Nanobody design against a Weissella cibaria sensor histidine kinase

The target was a sensor histidine kinase from Weissella cibaria, possibly a single domain of it. Such proteins relay signals in bacterial two-component systems.

Target sequence: MQNLHDSVTQDLIAIKLKLELLDRQFNVPPATQQSIAALLDFTQHSVDKARQQISDMKTDVAKTSYHSVDIISDIVERFVLEYQISINTAIDDVSLSHHLGVNLSSILNELLTNVVRHANSPSAVVLFKRSAYGYDLSVIDFGVGMTVTSPKDGHYGMQGVLDRVKGLNGRITINTDANEGTTVSISLPKGVFE

The binder was a nanobody of 126 residues, numbered here sequentially along the chain.

Starting sequence: QVQLVESGGGLVQAGGSLRLSCAASGRTSSIKSMGWFRQAQGKEREFVATILLSIGLAYYTNSVKGRFTISRDDATNTVYLQMNSLKPEDTAIYYCAALVGESSVISIYEDDYNYWGQGTQVTVSS

Folding the sequences together gives this model.
């Protein structure tokens, strides 16, 4: 089931890319451009449906353990599909408890949401790497930098991230400059891993 | 090479308000976060609030959330703690702390903070 959904989702993204390339070809007639636009819209709708089906399946299924590669890859693919962002990954694999898997998923979702909401960046990097003290999760964008525009808007997700990091005895680093992008890194100590 | 001076402490009735200030001087460009910690008589020092200076991201301990607000004035290198709805349990010496480094780091752990003020007493009477 999971492999079929991953394959279908990746095929839909590839179809979307091919349609975008056709739309950019020189000499495409106006009637053909309209057909390509309709196909892009239909393909996007199919992508959204596939994402919803995956989300519904994960809500109905409780897992006792997870692997970091699977959790991080699934989330990254969902963001690539939904936001047309290129995300490069480097993920060291480790088995996670259910509790740690839920927390890592929530953290990564919120960090990537901040990238797409704030950065206006066509790409990002997600790193999950072993360190001397445990594992480090890093989310790097190349956008306009993180700014606080409203106390209520920009940082509700960061409060949730900080609360989860505190609960995991972790540390967070945020490096951001205007028009130089943002890096958020979370260091999780060895003790929270099995 | 960073000096921190707290002010604004004092005696206040329960339900009242105080505003603490922490002025930073010296090599202030290296400061990435500033925070407030407090120590009640006979207790260990505990985290209260912190702010990441680069973007204004603030974080609070649960017992003060909604009542305390940390803020900054970039022009004067000053951080404030607005304390509203004060309770007798808030009675403590309040310390300002600065985290310096090459990267913008936010932390709730006192051992991560490099420079400390002398503290200012806040006493909340019932």
């Amino acid at each position: 089931m999971q492999n079929l959904h991953d394959s279908v989702t990746q095929d839909l993204i590839a179809i979307k890319l091919k349609l975008e390339l056709l739309d950019r070809q020189f000499n495409v007639p106006p009637a053909t451009q309209q057909s390509i636009a309709a196909l892009l819209d239909f393909t996007q709708h199919s992508v959204d449906k596939a994402r919803q089906q995956i989300s519904d399946m994960k809500t109905d299924v409780a897992k006792t353990s997870y692997h970091s590669v699977d959790i991080i890859s699934d989330i990254v693919e969902r963001f690539v599909l939904e936001y047309q962002i290129s995300i490069n990954t480097a993920i060291d694999d480790v088995s996670l408890s259910h509790h740690l898997g839920v927390n890592l998923s929530s953290i990564l979702n919120e960090l990537l949401t901040n990238v797409v909401r704030h950065a206006n960046s066509p790409s990002a990097v997600v790193l999950f790497k072993r360190s001397a003290y445990g594992y480090d999760l890093s989310v790097i964008d190349f956008g306009v930098g993180m700014t606080v525009t409203s106390p209520k808007d920009g940082h509700y997700g960061m409060q949730g991230v900080l609360d989860r990091v505190k609960g995991l005895n972790g540390r967070i680093t945020i490096n951001t400059d205007a028009n130089e992008g943002t890096t958020v890194s979370i260091s999780l100590p060895k003790g929270v891993f099995e | 090479q960073v000096q921190l001076v707290e002010s604004g402490g004092g005696l206040v009735q329960a339900g009242g308000s105080l505003r603490l200030s922490c002025a930073a001087s010296g090599r202030t460009s290296s400061i990435k976060s500033m925070g407030w910690f407090r120590q009640a008589q006979g207790k260990e020092r505990e985290f209260v609030a912190t702010i990441l200076l680069s973007i204004g991201l603030a974080y609070y301990t649960n017992s003060v959330k909604g009542r305390f607000t940390i803020s900054r004035d970039d022009a004067t290198n000053t951080v404030y703690l607005q304390m509203n709805s004060l309770k007798p349990e808030d009675t403590a010496i309040y310390y300002c702390a600065a985290l310096v480094g090459e990267s913008s780091v936010i932390s709730i752990y006192e051992d991560d903070y490099n420079y400390w003020g002398q503290g200012t007493q806040v006493t909340v009477s019932s």

The site on the target comprised a helical face running from M158 to K166, a strand from R171 to T176, and nearby loop residues including M146, H155, N169 and G170. The nanobody approached it with CDR2 and CDR3.

All structures and binding outcomes here came from computation, not experiment. Each step was compared with the reference, meaning the best design up to that point. Substitutions always refer to the binder.

Step 1. L52Y replaced a CDR2 leucine that rested against target I174. The substitution was predicted to leave the binder's hold far looser than that of the reference, and was dropped. The variant could not be placed reliably on the target. Tyrosine was probably too bulky for a spot suited to a smaller aliphatic side chain.

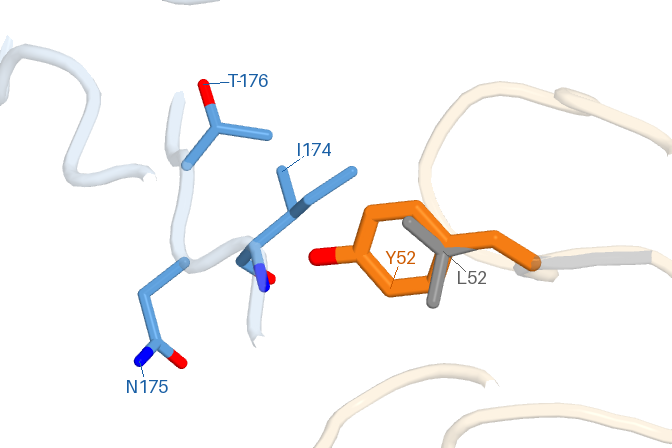
L52Y laid onto the earlier design's pose near target I174, N175 and T176, with the old side chain gray, the new one orange and target residues blue. The close-ups each come from a single predicted structure, whose polar contacts are dashed; only those that persist from model to model count as bonds in the text.

Step 2. S54V changed a CDR2 serine that had no consistent contact with the target. The predicted binding outlook was positive, and the variant became the reference. Valine lay against target T176, where its small branched side chain plausibly added some nonpolar contact.

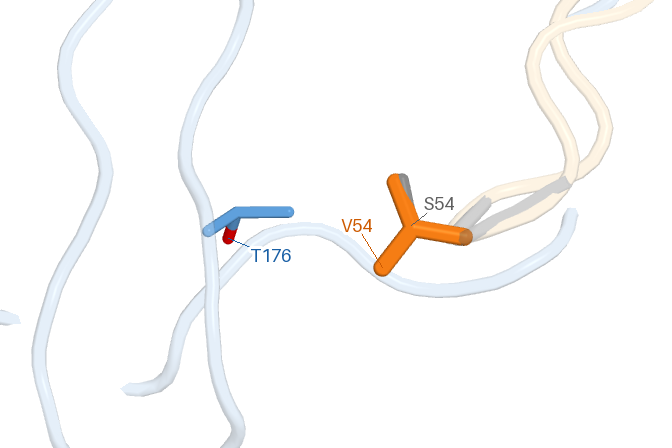
S54V beside target T176.

Step 3. Y59V/Y109H/D112S altered both loops. In CDR2, Y59 had lain across target L162, D163 and K166 and hydrogen-bonded to D163. In CDR3, Y109 had touched target N169 and R171 and bonded to the G170 backbone, while D112 had formed a salt bridge with R171. For this variant, predicted affinity declined steeply, and the reference stayed. No credible binding arrangement emerged. Shrinking the tyrosines and removing the charge presumably cost too much, but the loss could not be assigned to any single substitution.

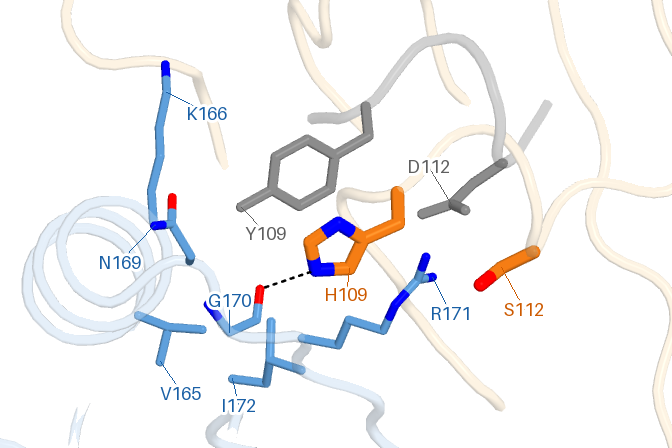
Y109H/D112S near target K166, N169, G170 and R171.

Step 4. A58P changed a CDR2 alanine whose backbone hydrogen-bonded to target Q159. The binder bearing it was predicted to perform about like the reference, so alanine was retained. The bond survived. Because proline has no backbone NH, this suggested that the bond used the carbonyl oxygen and needed little from the side chain.

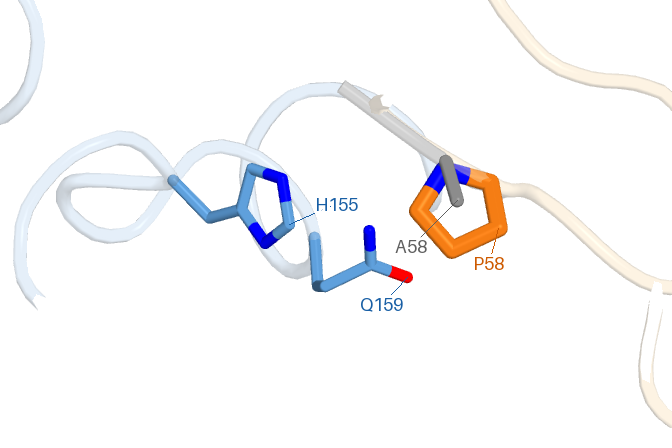
A58P with target H155 and Q159.

Step 5. Y59P replaced only the tyrosine that covered target L162, D163 and K166. The modelled grip became much weaker, and the substitution was discarded. No dependable pose was found. Proline offered neither a broad aromatic face for the helix nor a hydroxyl for D163, and it may also have distorted the binder's backbone.

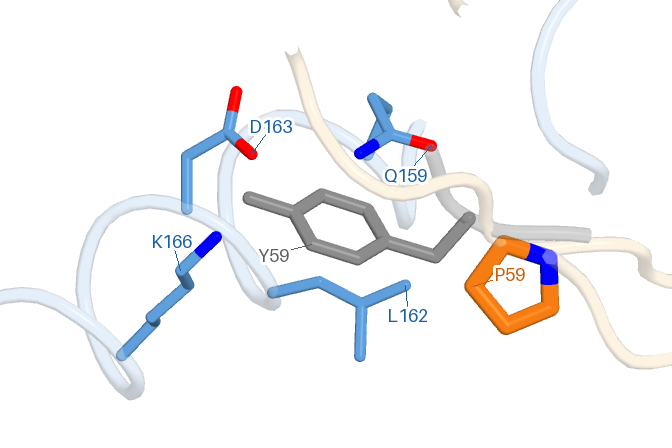
Y59P near target Q159, L162, D163 and K166.

Step 6. I106L changed a CDR3 isoleucine that touched target L162 and I172 and shared a backbone hydrogen bond with I172. The computed outlook for binding was favorable, and leucine was carried forward. It kept both kinds of contact with I172 but no longer touched L162, so the contacts did not explain the gain. Its different branching may simply have fitted better.

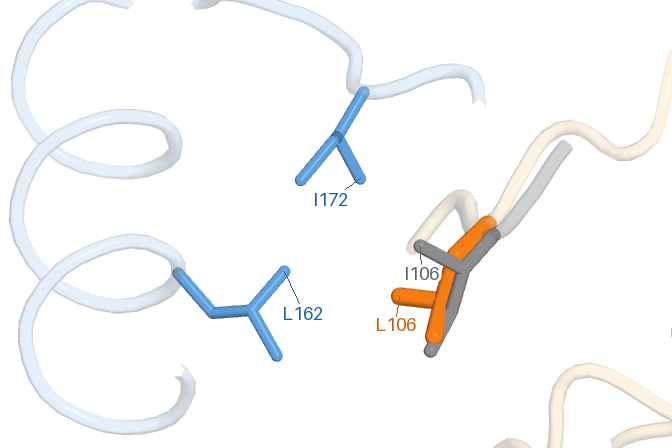
I106L with target L162 and I172.

Step 7. S104N/V105T/I108V reworked CDR3. S104 had paired backbone to backbone with target I174, V105 had leaned on target T173, and I108 on target K166. Predicted affinity improved, and all three substitutions entered the reference. N104 kept the pairing and added a hydrogen bond to the I174 backbone, T105 hydrogen-bonded to T173, and V108 only grazed K166. Short polar side chains seemed to suit this strand, although their separate contributions were not resolved.

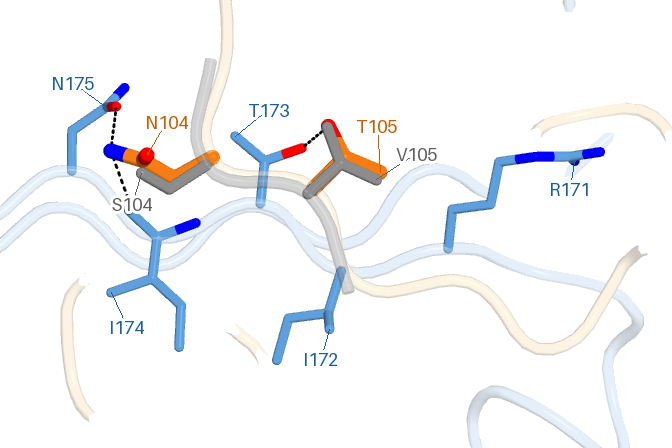
S104N/V105T along the target strand from R171 to N175.

Step 8. D112W replaced the CDR3 aspartate that lay against target R171 and formed a salt bridge with it. This binder was predicted to fall far short of the reference and was set aside. Tryptophan still touched R171, but the salt bridge was gone. Binder Y109 lost its contacts with R171 and the G170 backbone while gaining a hydrogen bond to N169, and V108 settled against target K166. An aromatic surface apparently could not substitute for the negative charge.

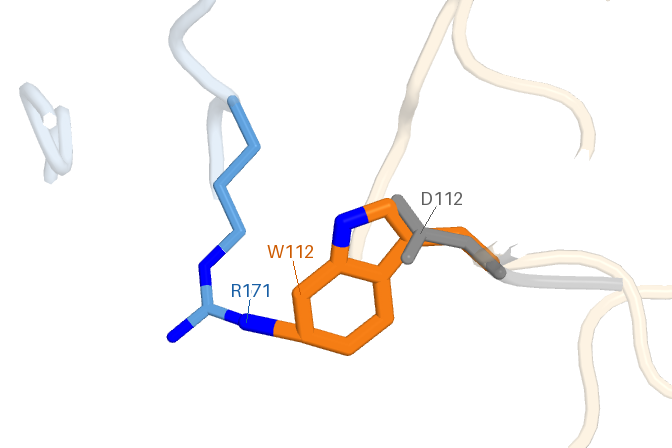
D112W beside target R171.

Step 9. V54S/L106I/Y109F combined two reversions with removal of a hydroxyl. V54 now only brushed target I174 and T176, L106 held target I172, and Y109 lay against target N169 and R171 while bonding to the N169 and G170 backbone. The predicted hold was looser, so the reference stood. S54 skimmed I174, I106 kept the I172 contacts, and F109 kept the ring contacts without the hydrogen bonds. Binder T105 gained contact with R171 and V108 with K166, while D112 lay less closely against R171. The lost bonds may have mattered, but undoing two earlier gains could also have explained the result.

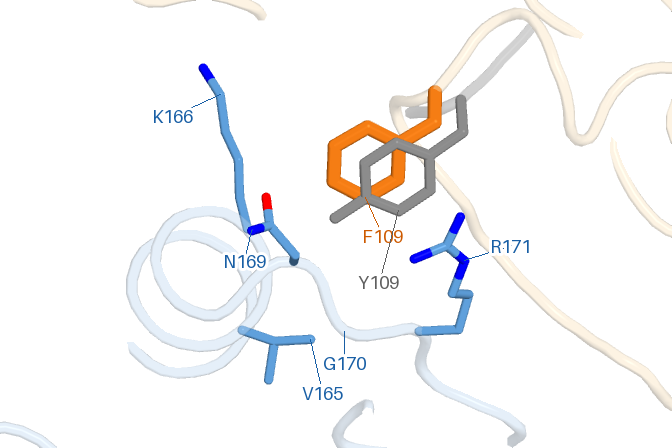
Y109F near target K166, N169, G170 and R171.

Step 10. L106A shortened the CDR3 leucine that met target I172 through both side chain and backbone. The predicted outlook was strongly negative, and leucine stayed. The variant had no trustworthy placement on the target. Alanine could in principle make the same backbone bond, so the larger hydrophobic side chain was probably needed to seat the loop.

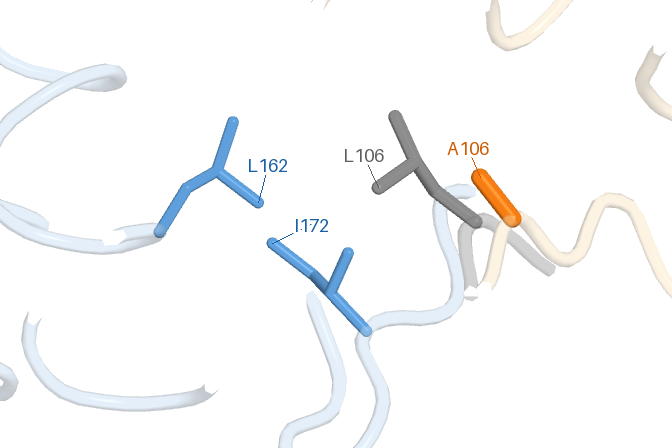
L106A laid onto the earlier design's pose near target L162 and I172.

Step 11. N104E replaced the CDR3 asparagine that hydrogen-bonded to the backbone of target I174. Computed affinity declined, and the substitution was not kept. Glutamate preserved the backbone pairing and lay against I174, but the additional hydrogen bond disappeared, and binder D112 lost some contact with target R171. The likely reason was that asparagine's amide can donate a hydrogen bond to a backbone carbonyl, whereas a carboxylate cannot.

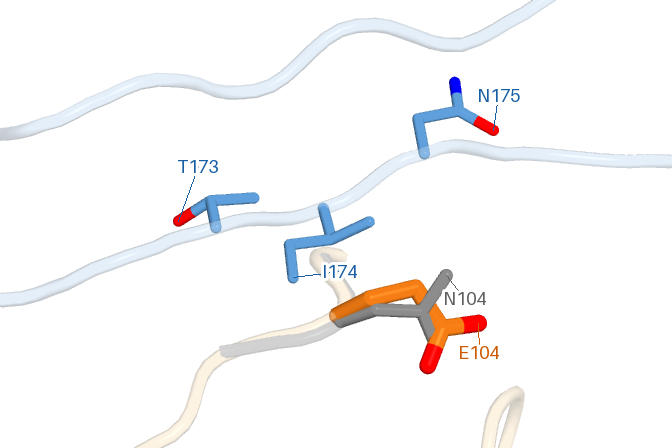
N104E with target T173, I174 and N175.

Step 12. L52F changed the CDR2 leucine next to target I174. The resulting binder underperformed the reference in the prediction and was dropped. Phenylalanine still touched I174, but binder N104 lost its additional hydrogen bond to that residue. Together with the more damaging tyrosine of step 1, this suggested that aromatic rings crowded the position.

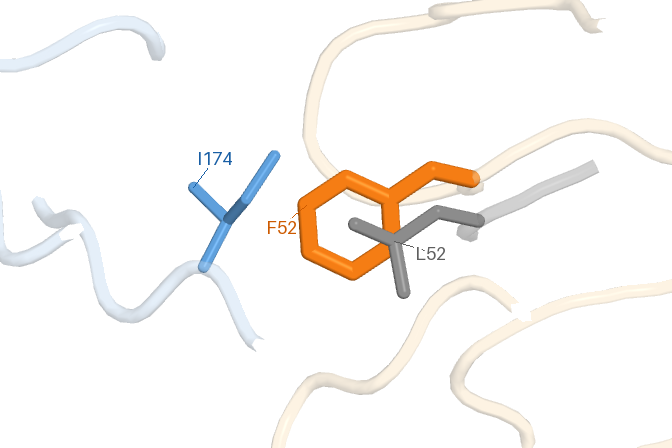
L52F beside target I174.

Step 13. V54Y enlarged the CDR2 valine that lightly touched target I174 and T176. The binder was predicted to hold on less tightly, and valine remained. Tyrosine nevertheless reached target N175 and T176 and hydrogen-bonded to the T176 backbone. These contacts did not account for the decline, a reminder that a more extensive interface need not be a better one.

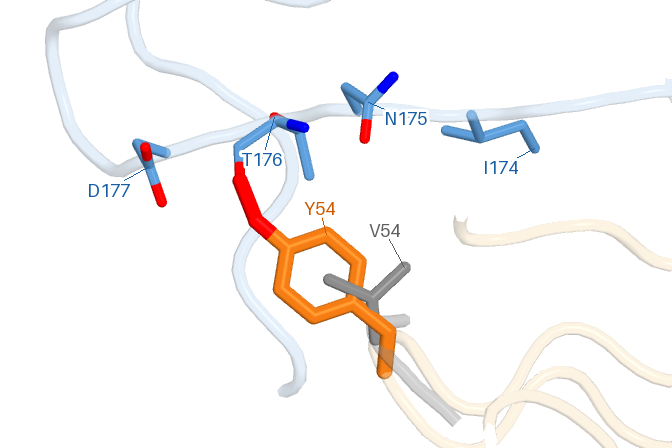
V54Y along target I174, N175, T176 and D177.

Step 14. I55N replaced a CDR2 isoleucine that rested against target M146. The modelled binding outlook was negative, and the reference was unchanged. N55 made a backbone-to-backbone hydrogen bond with target V148 but gave up M146. Elsewhere, binder L106 and V108 gained contact with target L162 and K166 respectively, while D112 lost some with R171. The new contacts probably did not repay the loss of a hydrophobic partner for the methionine.

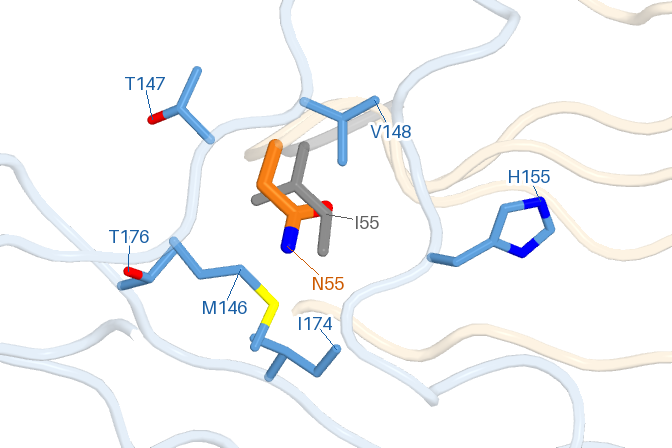
I55N near target M146, V148, H155 and I174.

Step 15. D111E lengthened a CDR3 aspartate that had no regular partner on the target. Predicted affinity held roughly steady, so the substitution was not adopted. Glutamate reached target R171 and formed a salt bridge. It may have added little because binder D112 already paired with that arginine.

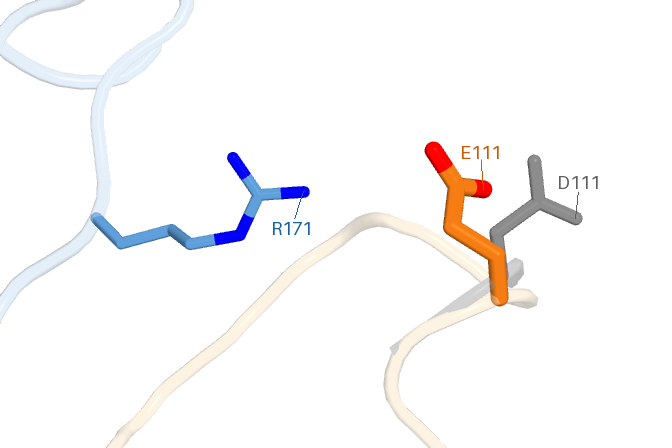
D111E beside target R171.

Step 16. D112N exchanged the aspartate paired with target R171 for its neutral amide. The binder bearing it was predicted to do far worse than the reference and was rejected. N112 made no lasting target contact and binder Y109 slipped off R171, although V108 gained contact with target K166. Since asparagine is nearly the same size as aspartate, this was the clearest indication that the charge mattered.

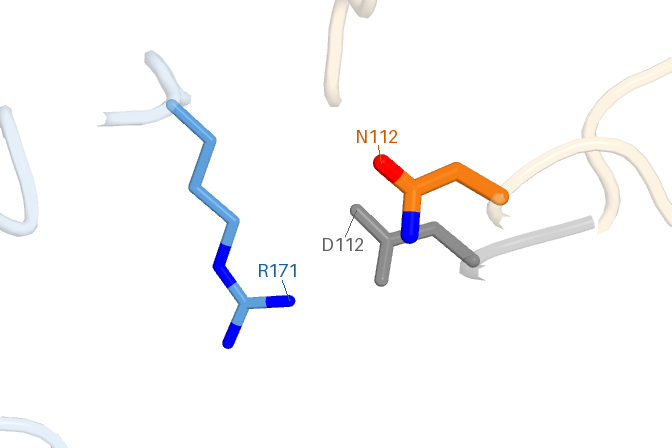
D112N near target R171.

Step 17. Y109V replaced the CDR3 tyrosine that covered target N169 and R171 and bonded to the N169 and G170 backbone. The predicted hold loosened greatly, and tyrosine was kept. V109 had no stable contact with the target, and only V108 gained one, with target K166. Valine was presumably too short to reach the loop, and it had no hydroxyl to bond there.

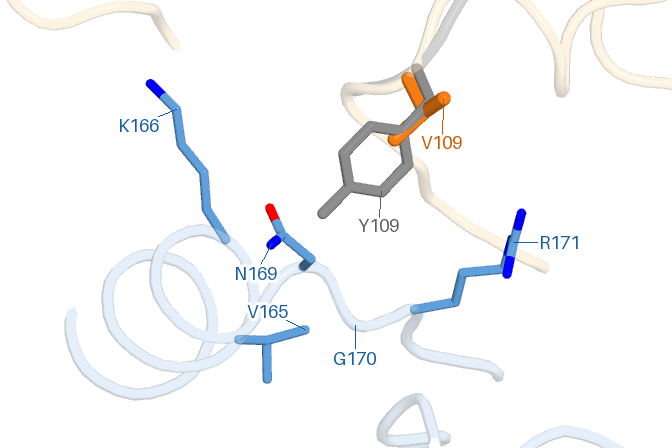
Y109V near target K166, N169, G170 and R171.

The best design overall was the one from step 7, carrying S54V/S104N/V105T/I106L/I108V. It was predicted to bind far better than the starting nanobody, and its interface was modelled with confidence.

Final sequence: QVQLVESGGGLVQAGGSLRLSCAASGRTSSIKSMGWFRQAQGKEREFVATILLVIGLAYYTNSVKGRFTISRDDATNTVYLQMNSLKPEDTAIYYCAALVGESNTLSVYEDDYNYWGQGTQVTVSS

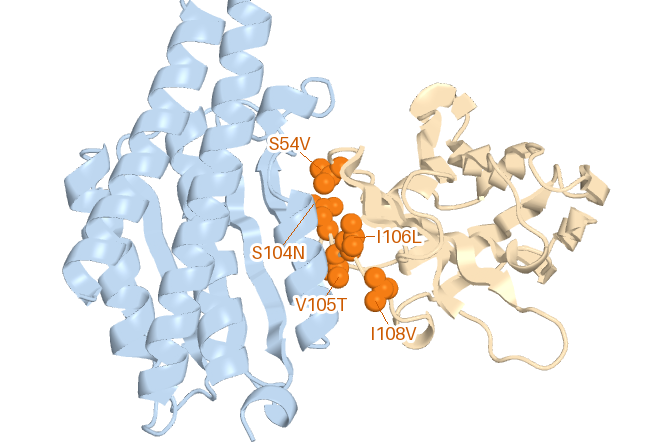
The whole final complex, with the target pale blue, the binder pale orange and the side chains that differ from the start as orange spheres.

Along the target strand, the predictions favored backbone pairing with I172 and I174, supported by leucine at binder position 106 and short polar residues at 104 and 105, the latter pair introduced together with V108. Around target R171 and the preceding loop, they favored a negative charge at binder position 112 and tyrosine at 109.

On the target helix, the favored design placed binder Y59 across L162, D163 and K166. Binder L57 against H155, M158 and L162, and a salt bridge from framework K65 to D163, also contributed contacts but were never varied. The rest of CDR2 did best with modest aliphatic side chains: L52 against target I174, V54 near T176 and I55 against M146.

The predictions argued against aromatic rings at binder positions 52 and 54, asparagine at 55, proline at 59, glutamate at 104, alanine at 106, valine at 109 and any neutral replacement tried at 112. Proline at 58 and glutamate at 111 were tolerated but brought no predicted benefit.